User: The target is a PqqA binding protein from Pseudomonadota: MASRHISVSEQSRPMLPRHAKLRFDETRQRWVILAPERVLAPDDIAVEILQLCDGARSVAAIIDTLALKYTADRAEIGADVIAMLQDLADKGFLTEAREKTP

The starting design is a 92-residue minibinder: SRASIAEIAPGTYLFVDDDGVIIFRSKTGDDEYLAIWASRDDDGVIEFGQVKVAKSVVDYYKEFFEDDPEYIAEARKSSLMSELEAFVRSLQ

Folding the sequences together gives this model.
């Protein structure tokens, strides 16, 4: 039974679970999320979001980075980022890293 | 990063990378595999899992990664592999 693993907020520090990897498929020239149970092909924006999901960077920082890069309204891009991440979390493809000491 | 997959017994594949190991085990005559894995995070905490998967997922791993016999041999001797084997025995 699948359940929500995390509730995504701007304070979250998301990452892919250890059993899932974002990898570049050289043969097909595209990114995939590779996991034991399935292979997903995220679109280009989802890839950019996931490449920033290193378990140390907050969702707020991810949103700020992307809003600046795309000269986008922060509220709109923030809603899209959180929605995409929450969808992955609901599918079991997002977790939160344990806090590290400096 | 380093990753490899190899057939370690008829119908059984071992995948290894920097974070973990996965055994893909088929049933005789079926298009389904059982994927059983162990992964270790930066703090040394081990996560286990299992799921039934389509053969097409296993075929993707086989196409995506190469057989590196030295890496496979290293993985088979690792403490993480010992943990995975214990987990597998617990599932009978």
């Amino acid at each position: 039974m699948a359940s929500r693993h995390i509730s995504v907020s701007e304070q979250s520090r998301p990452m892919l679970p250890r059993h899932a990897k974002l990898r570049f498929d050289e043969t097909r020239q595209r990114w995939v999320i590779l996991a034991p149970e399935r292979v997903l092909a995220p679109d280009d924006i989802a890839v950019e979001i996931l490449q920033l999901c290193d378990g140390a960077r907050s969702v707020a920082a991810i949103i700020d980075t992307l809003a600046l890069k795309y000269t986008a309204d922060r509220a709109e891009i923030g809603a899209d980022v959180i929605a995409m991440l929450q969808d992955l979390a609901d599918k079991g493809f997002l977790t939160e890293a344990r806090e590290k000491t400096p | 990063s380093r990753a490899s997959i190899a057939e370690i017994a008829p119908g059984t594949y071992l995948f290894v990378d920097d974070d973990g190991v996965i055994i893909f085990r088929s049933k005789t005559g079926d298009d389904e595999y059982l994927a059983i894995w162990a992964s270790r995070d930066d703090d040394g905490v081990i996560e286990f899992g299992q799921v039934k998967v389509a053969k097409s997922v296993v075929d993707y791993y086989k196409e995506f990664f190469e057989d590196d016999p030295e890496y496979i041999a290293e993985a088979r001797k690792s403490s993480l592999m010992s943990e995975l084997e214990a987990f597998v025995r617990s599932l009978q």

How does it sit?

Expert: The binder's sheet covers target Pro36 and Glu37, while its helix lays Tyr60 and Tyr61 against target Leu34. Around them, acidic binder residues pair with target Arg18, Lys21, Arg23, Arg28 and Arg98. All structures and outcomes here are predictions, with no measured affinities behind them.

User: What does the binder swap Val53Ala do?

Expert: It scores far above the start and becomes the working design. Val53, on the binder's fifth strand, rests against target Glu37, whereas alanine only grazes target Pro36. That proline also trades binder Trp37 for Val51 as a partner. A smaller side chain may let the target loop settle more comfortably.

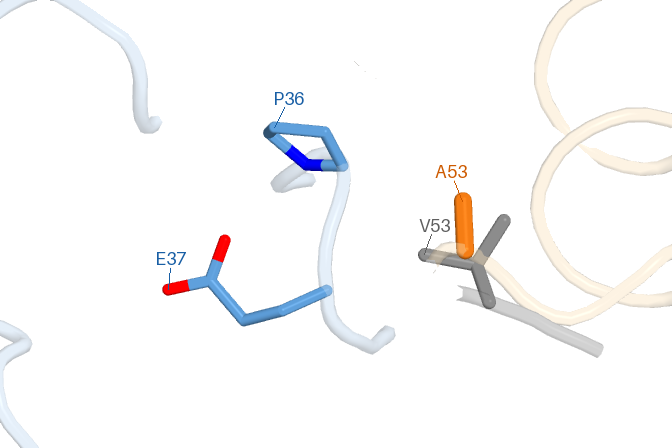
Val53Ala is shown near target Pro36 and Glu37, with the old side chain gray, the new one orange and target residues blue. Here and below, any dashes link polar atoms that lie close in one sampled model; some don't hold up in repeat predictions, and the text doesn't count them.

User: And Arg40Pro with Val57Gly?

Expert: The modelled interface deteriorates sharply. Beforehand, binder Arg40 skims target Arg18 and Val57 meets target Pro36 and Arg38; afterwards, the binder cannot be placed reliably. Proline can disrupt a strand and glycine can loosen a helix, so either swap could be responsible.

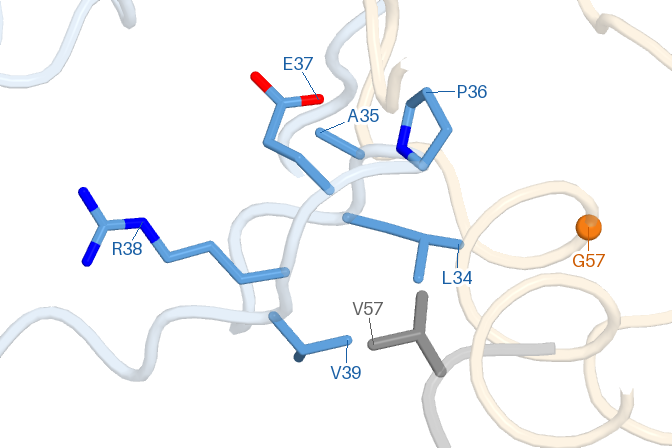
Val57Gly is overlaid on the earlier pose beside target residues Leu34 through Val39.

User: What about Phe64Thr?

Expert: This variant is superior by the score and is carried forward. On the binder's helix, phenylalanine lies across target Arg23, Phe24 and Asp25; threonine instead hydrogen-bonds to target Arg28. Binder Asp17 also regains a salt bridge to target Arg23. A bulky, rigid ring may suit this largely charged patch poorly.

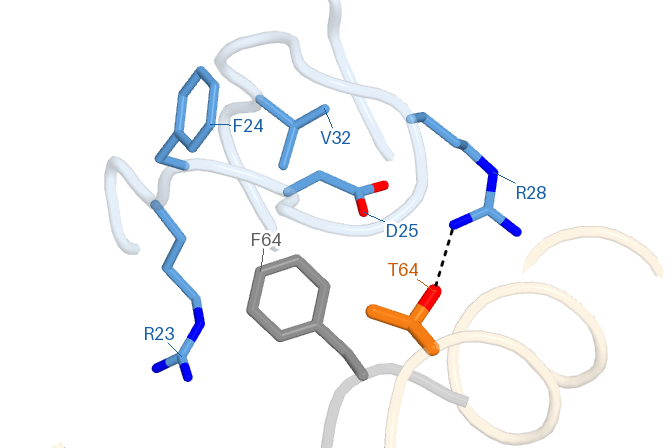
Phe64Thr appears with target Arg23, Phe24, Asp25 and Arg28.

User: How do Ile22Met and Ser39Asn fare together?

Expert: They are predicted to be neutral, and neither is kept. Both strand positions retain their partners, target Pro36 for residue 22 and target Arg18 for residue 39. Keeping one hydrophobic and the other polar may be enough.

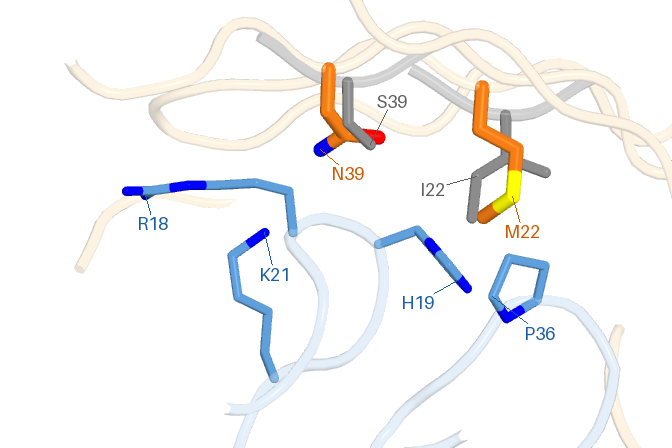
Ser39Asn and Ile22Met are drawn with target Arg18, His19, Lys21 and Pro36.

User: And Phe24Leu with Ala53Leu?

Expert: The pair scores below the working design. Binder Phe24 leans on target Pro36, which its replacement hardly reaches, while Leu53 presses against target Glu37. Thinner cover for the proline or renewed bulk at 53 could explain it, but the two are not separated.

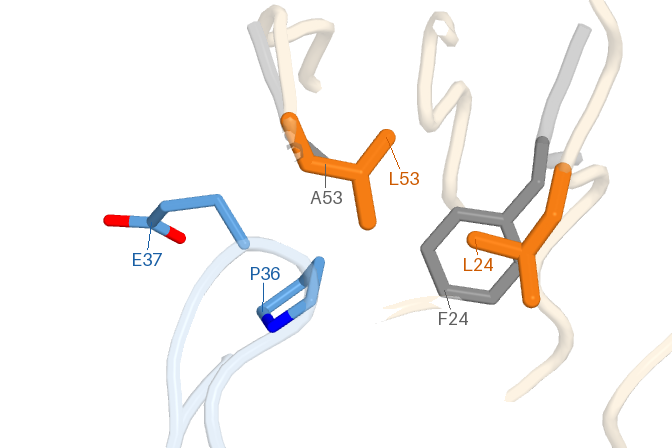
Ala53Leu and Phe24Leu are shown around target Pro36 and Glu37.

User: What happens with Tyr61Leu?

Expert: It is predicted to be deleterious. Leucine preserves the helix's contact with target Leu34 but loses tyrosine's hydrogen bond to the backbone of target Ala35. Binder Ile22 and Trp37 also leave target Pro36, suggesting that the bond helps position that loop.

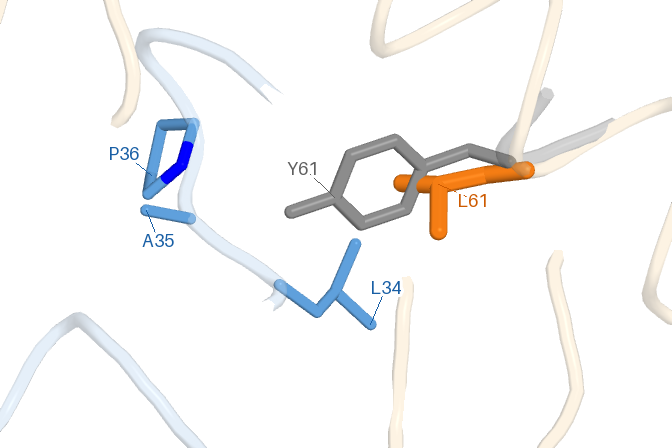
Tyr61Leu sits beside target Leu34, Ala35 and Pro36.

User: And Ala35Leu in the binder?

Expert: This swap is inferior by the score. From the fourth strand, leucine reaches target Pro36 more fully than alanine does, but binder Ile22 and Phe24 lose their hold on it. The larger side chain seems to displace its neighbours.

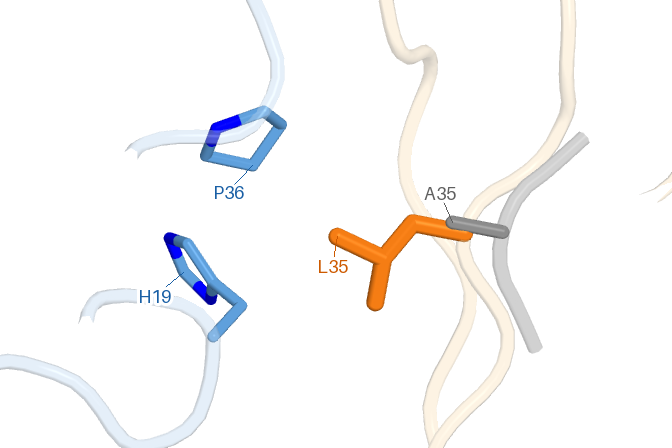
Ala35Leu is shown near target His19 and Pro36, with the old binder overlaid on the new pose.

User: What about Val51Gly with Thr64Met?

Expert: The modelled interface improves, and both swaps join the working design. Methionine gives up threonine's hydrogen bond to target Arg28 and stretches along target Arg23, Asp25 and Val32. Glycine sheds most of valine's contact with target Glu37, which now meets binder Trp37 and hydrogen-bonds to the backbone of binder Lys52. Room for the glutamate and a flexible hydrophobic chain at 64 may both help, though neither can be credited alone.

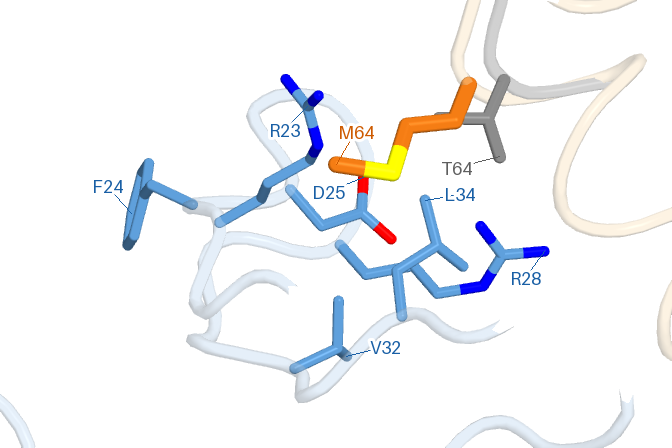
Thr64Met is drawn among target Arg23, Asp25, Arg28 and Val32.

User: How about Ile22Ala with Gly51Ala?

Expert: This variant scores far below the working design. Binder residue 22 still touches target Pro36, with a smaller side chain. Ala51 now presses on target Glu37, whose hydrogen bond to the binder backbone disappears. The added methyl may obstruct that bond, although trimming Ile22 could also weaken the sheet's hydrophobic face.

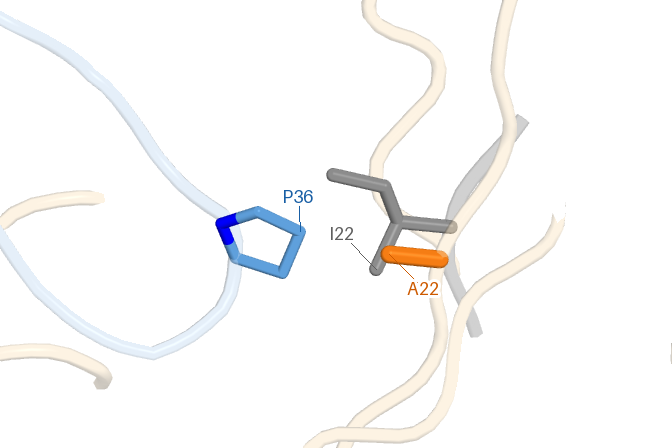
Ile22Ala is shown next to target Pro36.

User: What does Phe65Trp do?

Expert: The modelled interface deteriorates. Either ring in this binder loop contacts target Arg23 and Leu34, but with tryptophan, binder Asp17 loses its salt bridge to target Arg23 and Met64 leaves target Val32. The bigger ring may push nearby side chains aside.

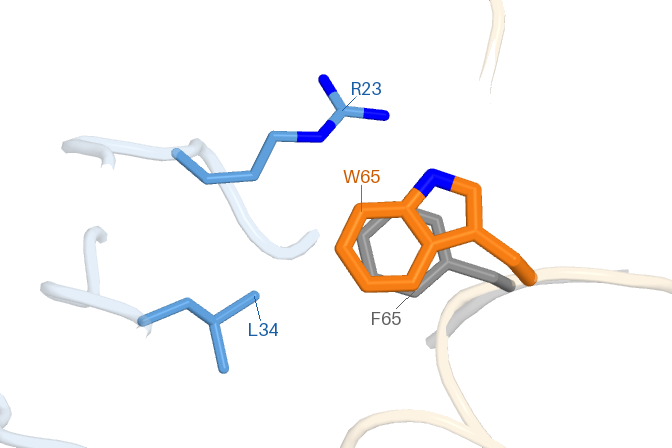
Phe65Trp appears with target Arg23 and Leu34.

User: And Phe24Ile with Asp43Glu?

Expert: Together they are predicted to be strongly deleterious. Binder residue 24 loses target Pro36, while loop residue 43 only brushes target Lys100 either way. Hydrogen bonds to target Ala35 and Glu37 vanish too. Losing the ring seems the likelier cause, though this variant does not isolate it.

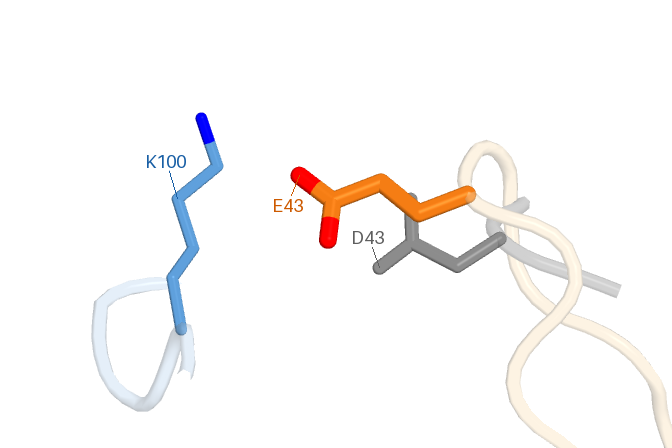
Asp43Glu is drawn near target Lys100.

User: How does Tyr61Leu fare on the current working design?

Expert: It is again inferior by the score. Contact with target Leu34 survives, but the hydrogen bond to target Ala35 goes. The same result in two backgrounds suggests that hydrophobic contact alone cannot replace tyrosine's reach and hydroxyl.

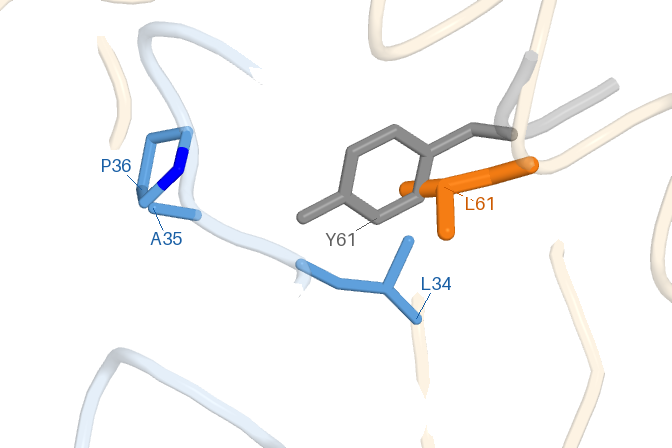
Tyr61Leu is shown against target Leu34, Ala35 and Pro36.

User: What about Phe15Val?

Expert: It scores about level with the working design and is not adopted. The ring on the binder's second strand only grazes target Arg23, and valine has no consistent partner, so this position looks peripheral.

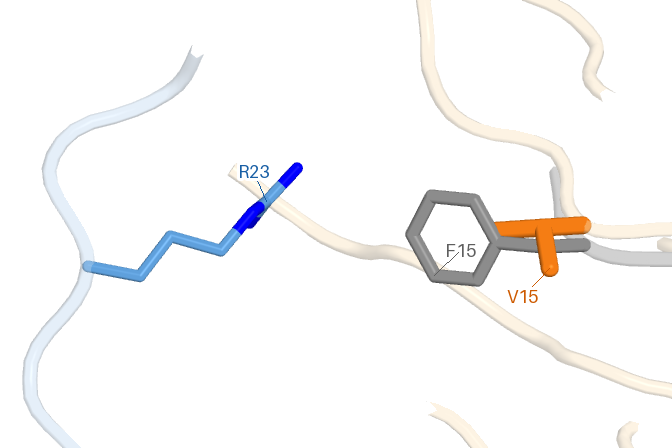
Phe15Val appears near target Arg23.

User: And Asp43Tyr?

Expert: The prediction is neutral, so aspartate stays. Where aspartate scarcely reaches target Lys100, tyrosine rests against it and hydrogen-bonds to the backbone of target Arg98. These contacts lie near the target chain's end, where flexibility may limit their value.

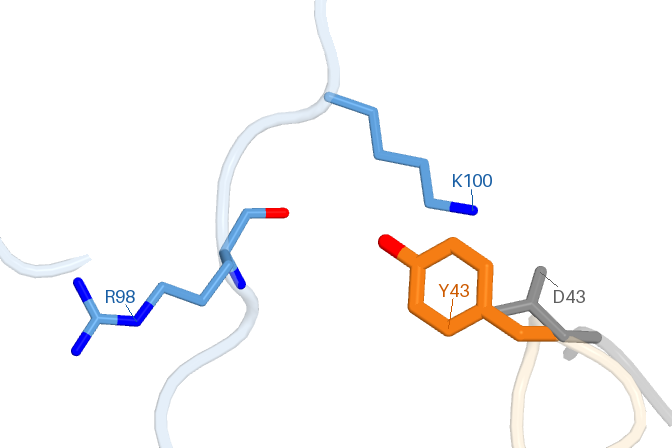
Asp43Tyr is drawn with target Arg98 and Lys100.

User: What does Asp17Glu change?

Expert: The score hardly moves, and the working design stands. Either acid on the binder's second strand bridges target Lys21 and Arg23, so charge probably matters more than length here.

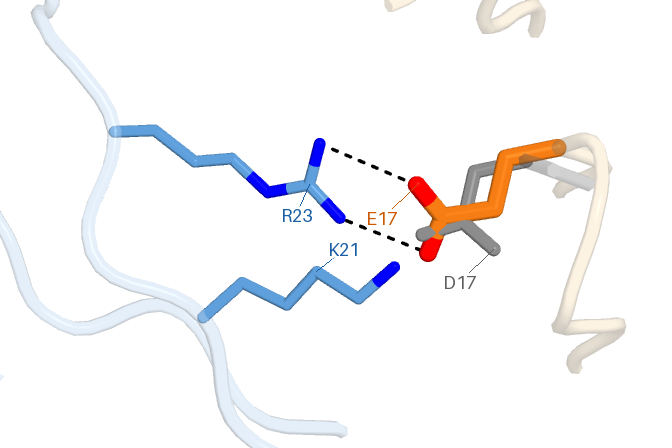
Asp17Glu is shown beside target Lys21 and Arg23.

User: And Lys52Ile?

Expert: It is predicted to be neutral and is not kept. This binder residue hydrogen-bonds to target Glu37 through its backbone, which isoleucine can offer just as lysine does.

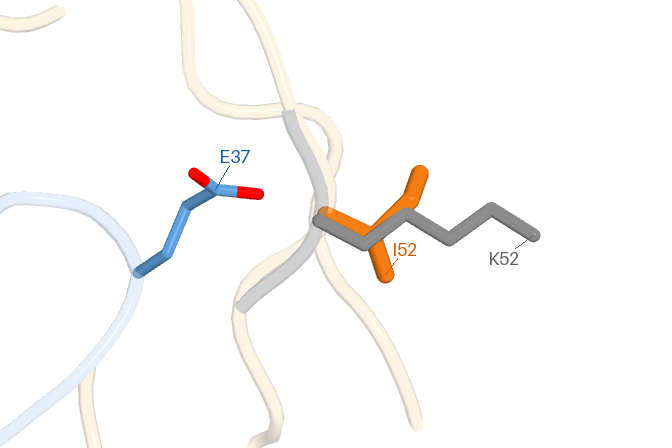
Lys52Ile appears next to target Glu37.

User: How does Ala35Leu do in this background?

Expert: It scores below the working design. Alanine already contacts target Pro36. Leucine adds target Glu37, but binder Phe24, Trp37 and Ser39 lose target Pro36, Glu37 and Arg18 respectively. Crowding is again a plausible reason.

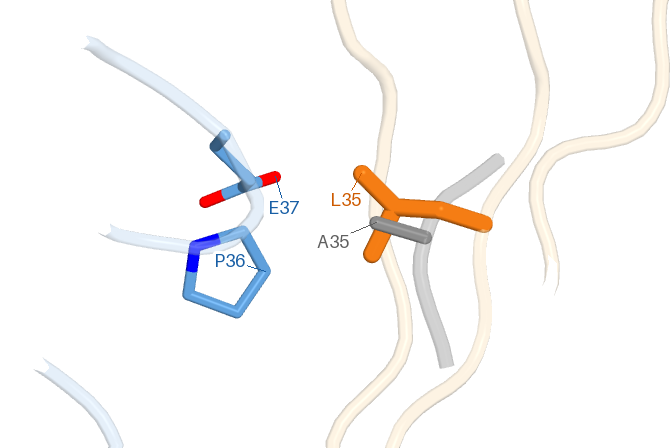
Ala35Leu is drawn with target Pro36 and Glu37.

User: Which design ranks highest overall?

Expert: The one carrying Val51Gly, Val53Ala and Phe64Met, which scores far above the start and has a confidently predicted interface: SRASIAEIAPGTYLFVDDDGVIIFRSKTGDDEYLAIWASRDDDGVIEFGQGKAAKSVVDYYKEMFEDDPEYIAEARKSSLMSELEAFVRSLQ

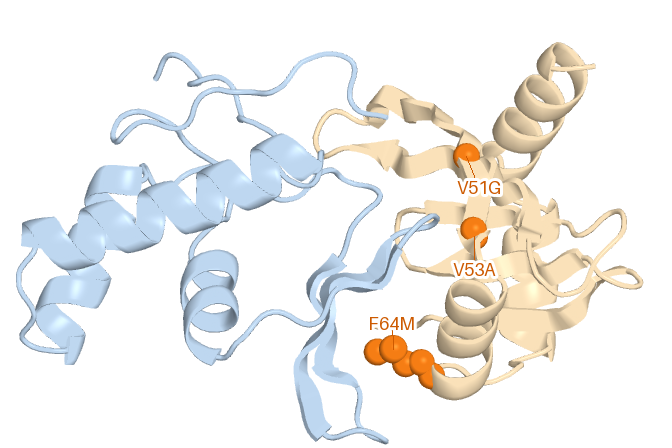
The final complex shows the target in pale blue and the binder in pale orange, with side chains that differ from the start as orange spheres.

User: What does this target want from a binder?

Expert: The predictions favor a hydrophobic cradle for target Pro36, made of binder Ile22, Phe24, Trp37 and a small Ala35. Small residues at binder positions 51 and 53 appear to leave room for target Glu37 to reach the backbone at 52.

Around target Leu34, they favor binder Phe65 and Tyr61, with its hydrogen bond to target Ala35, alongside Met64. Binder Tyr60, never varied, hydrogen-bonds to target Asp25. Acids at binder positions 17, 19, 42 and 63 complement target Arg18, Lys21, Arg23 and Arg28.

In the binder, the predictions argue against extra bulk at 35 or 65 and leucine at 61. Less certainly, since the swaps come in pairs, they disfavor shrinking 22, removing the ring at 24, enlarging 51, and placing proline at 40 or glycine at 57.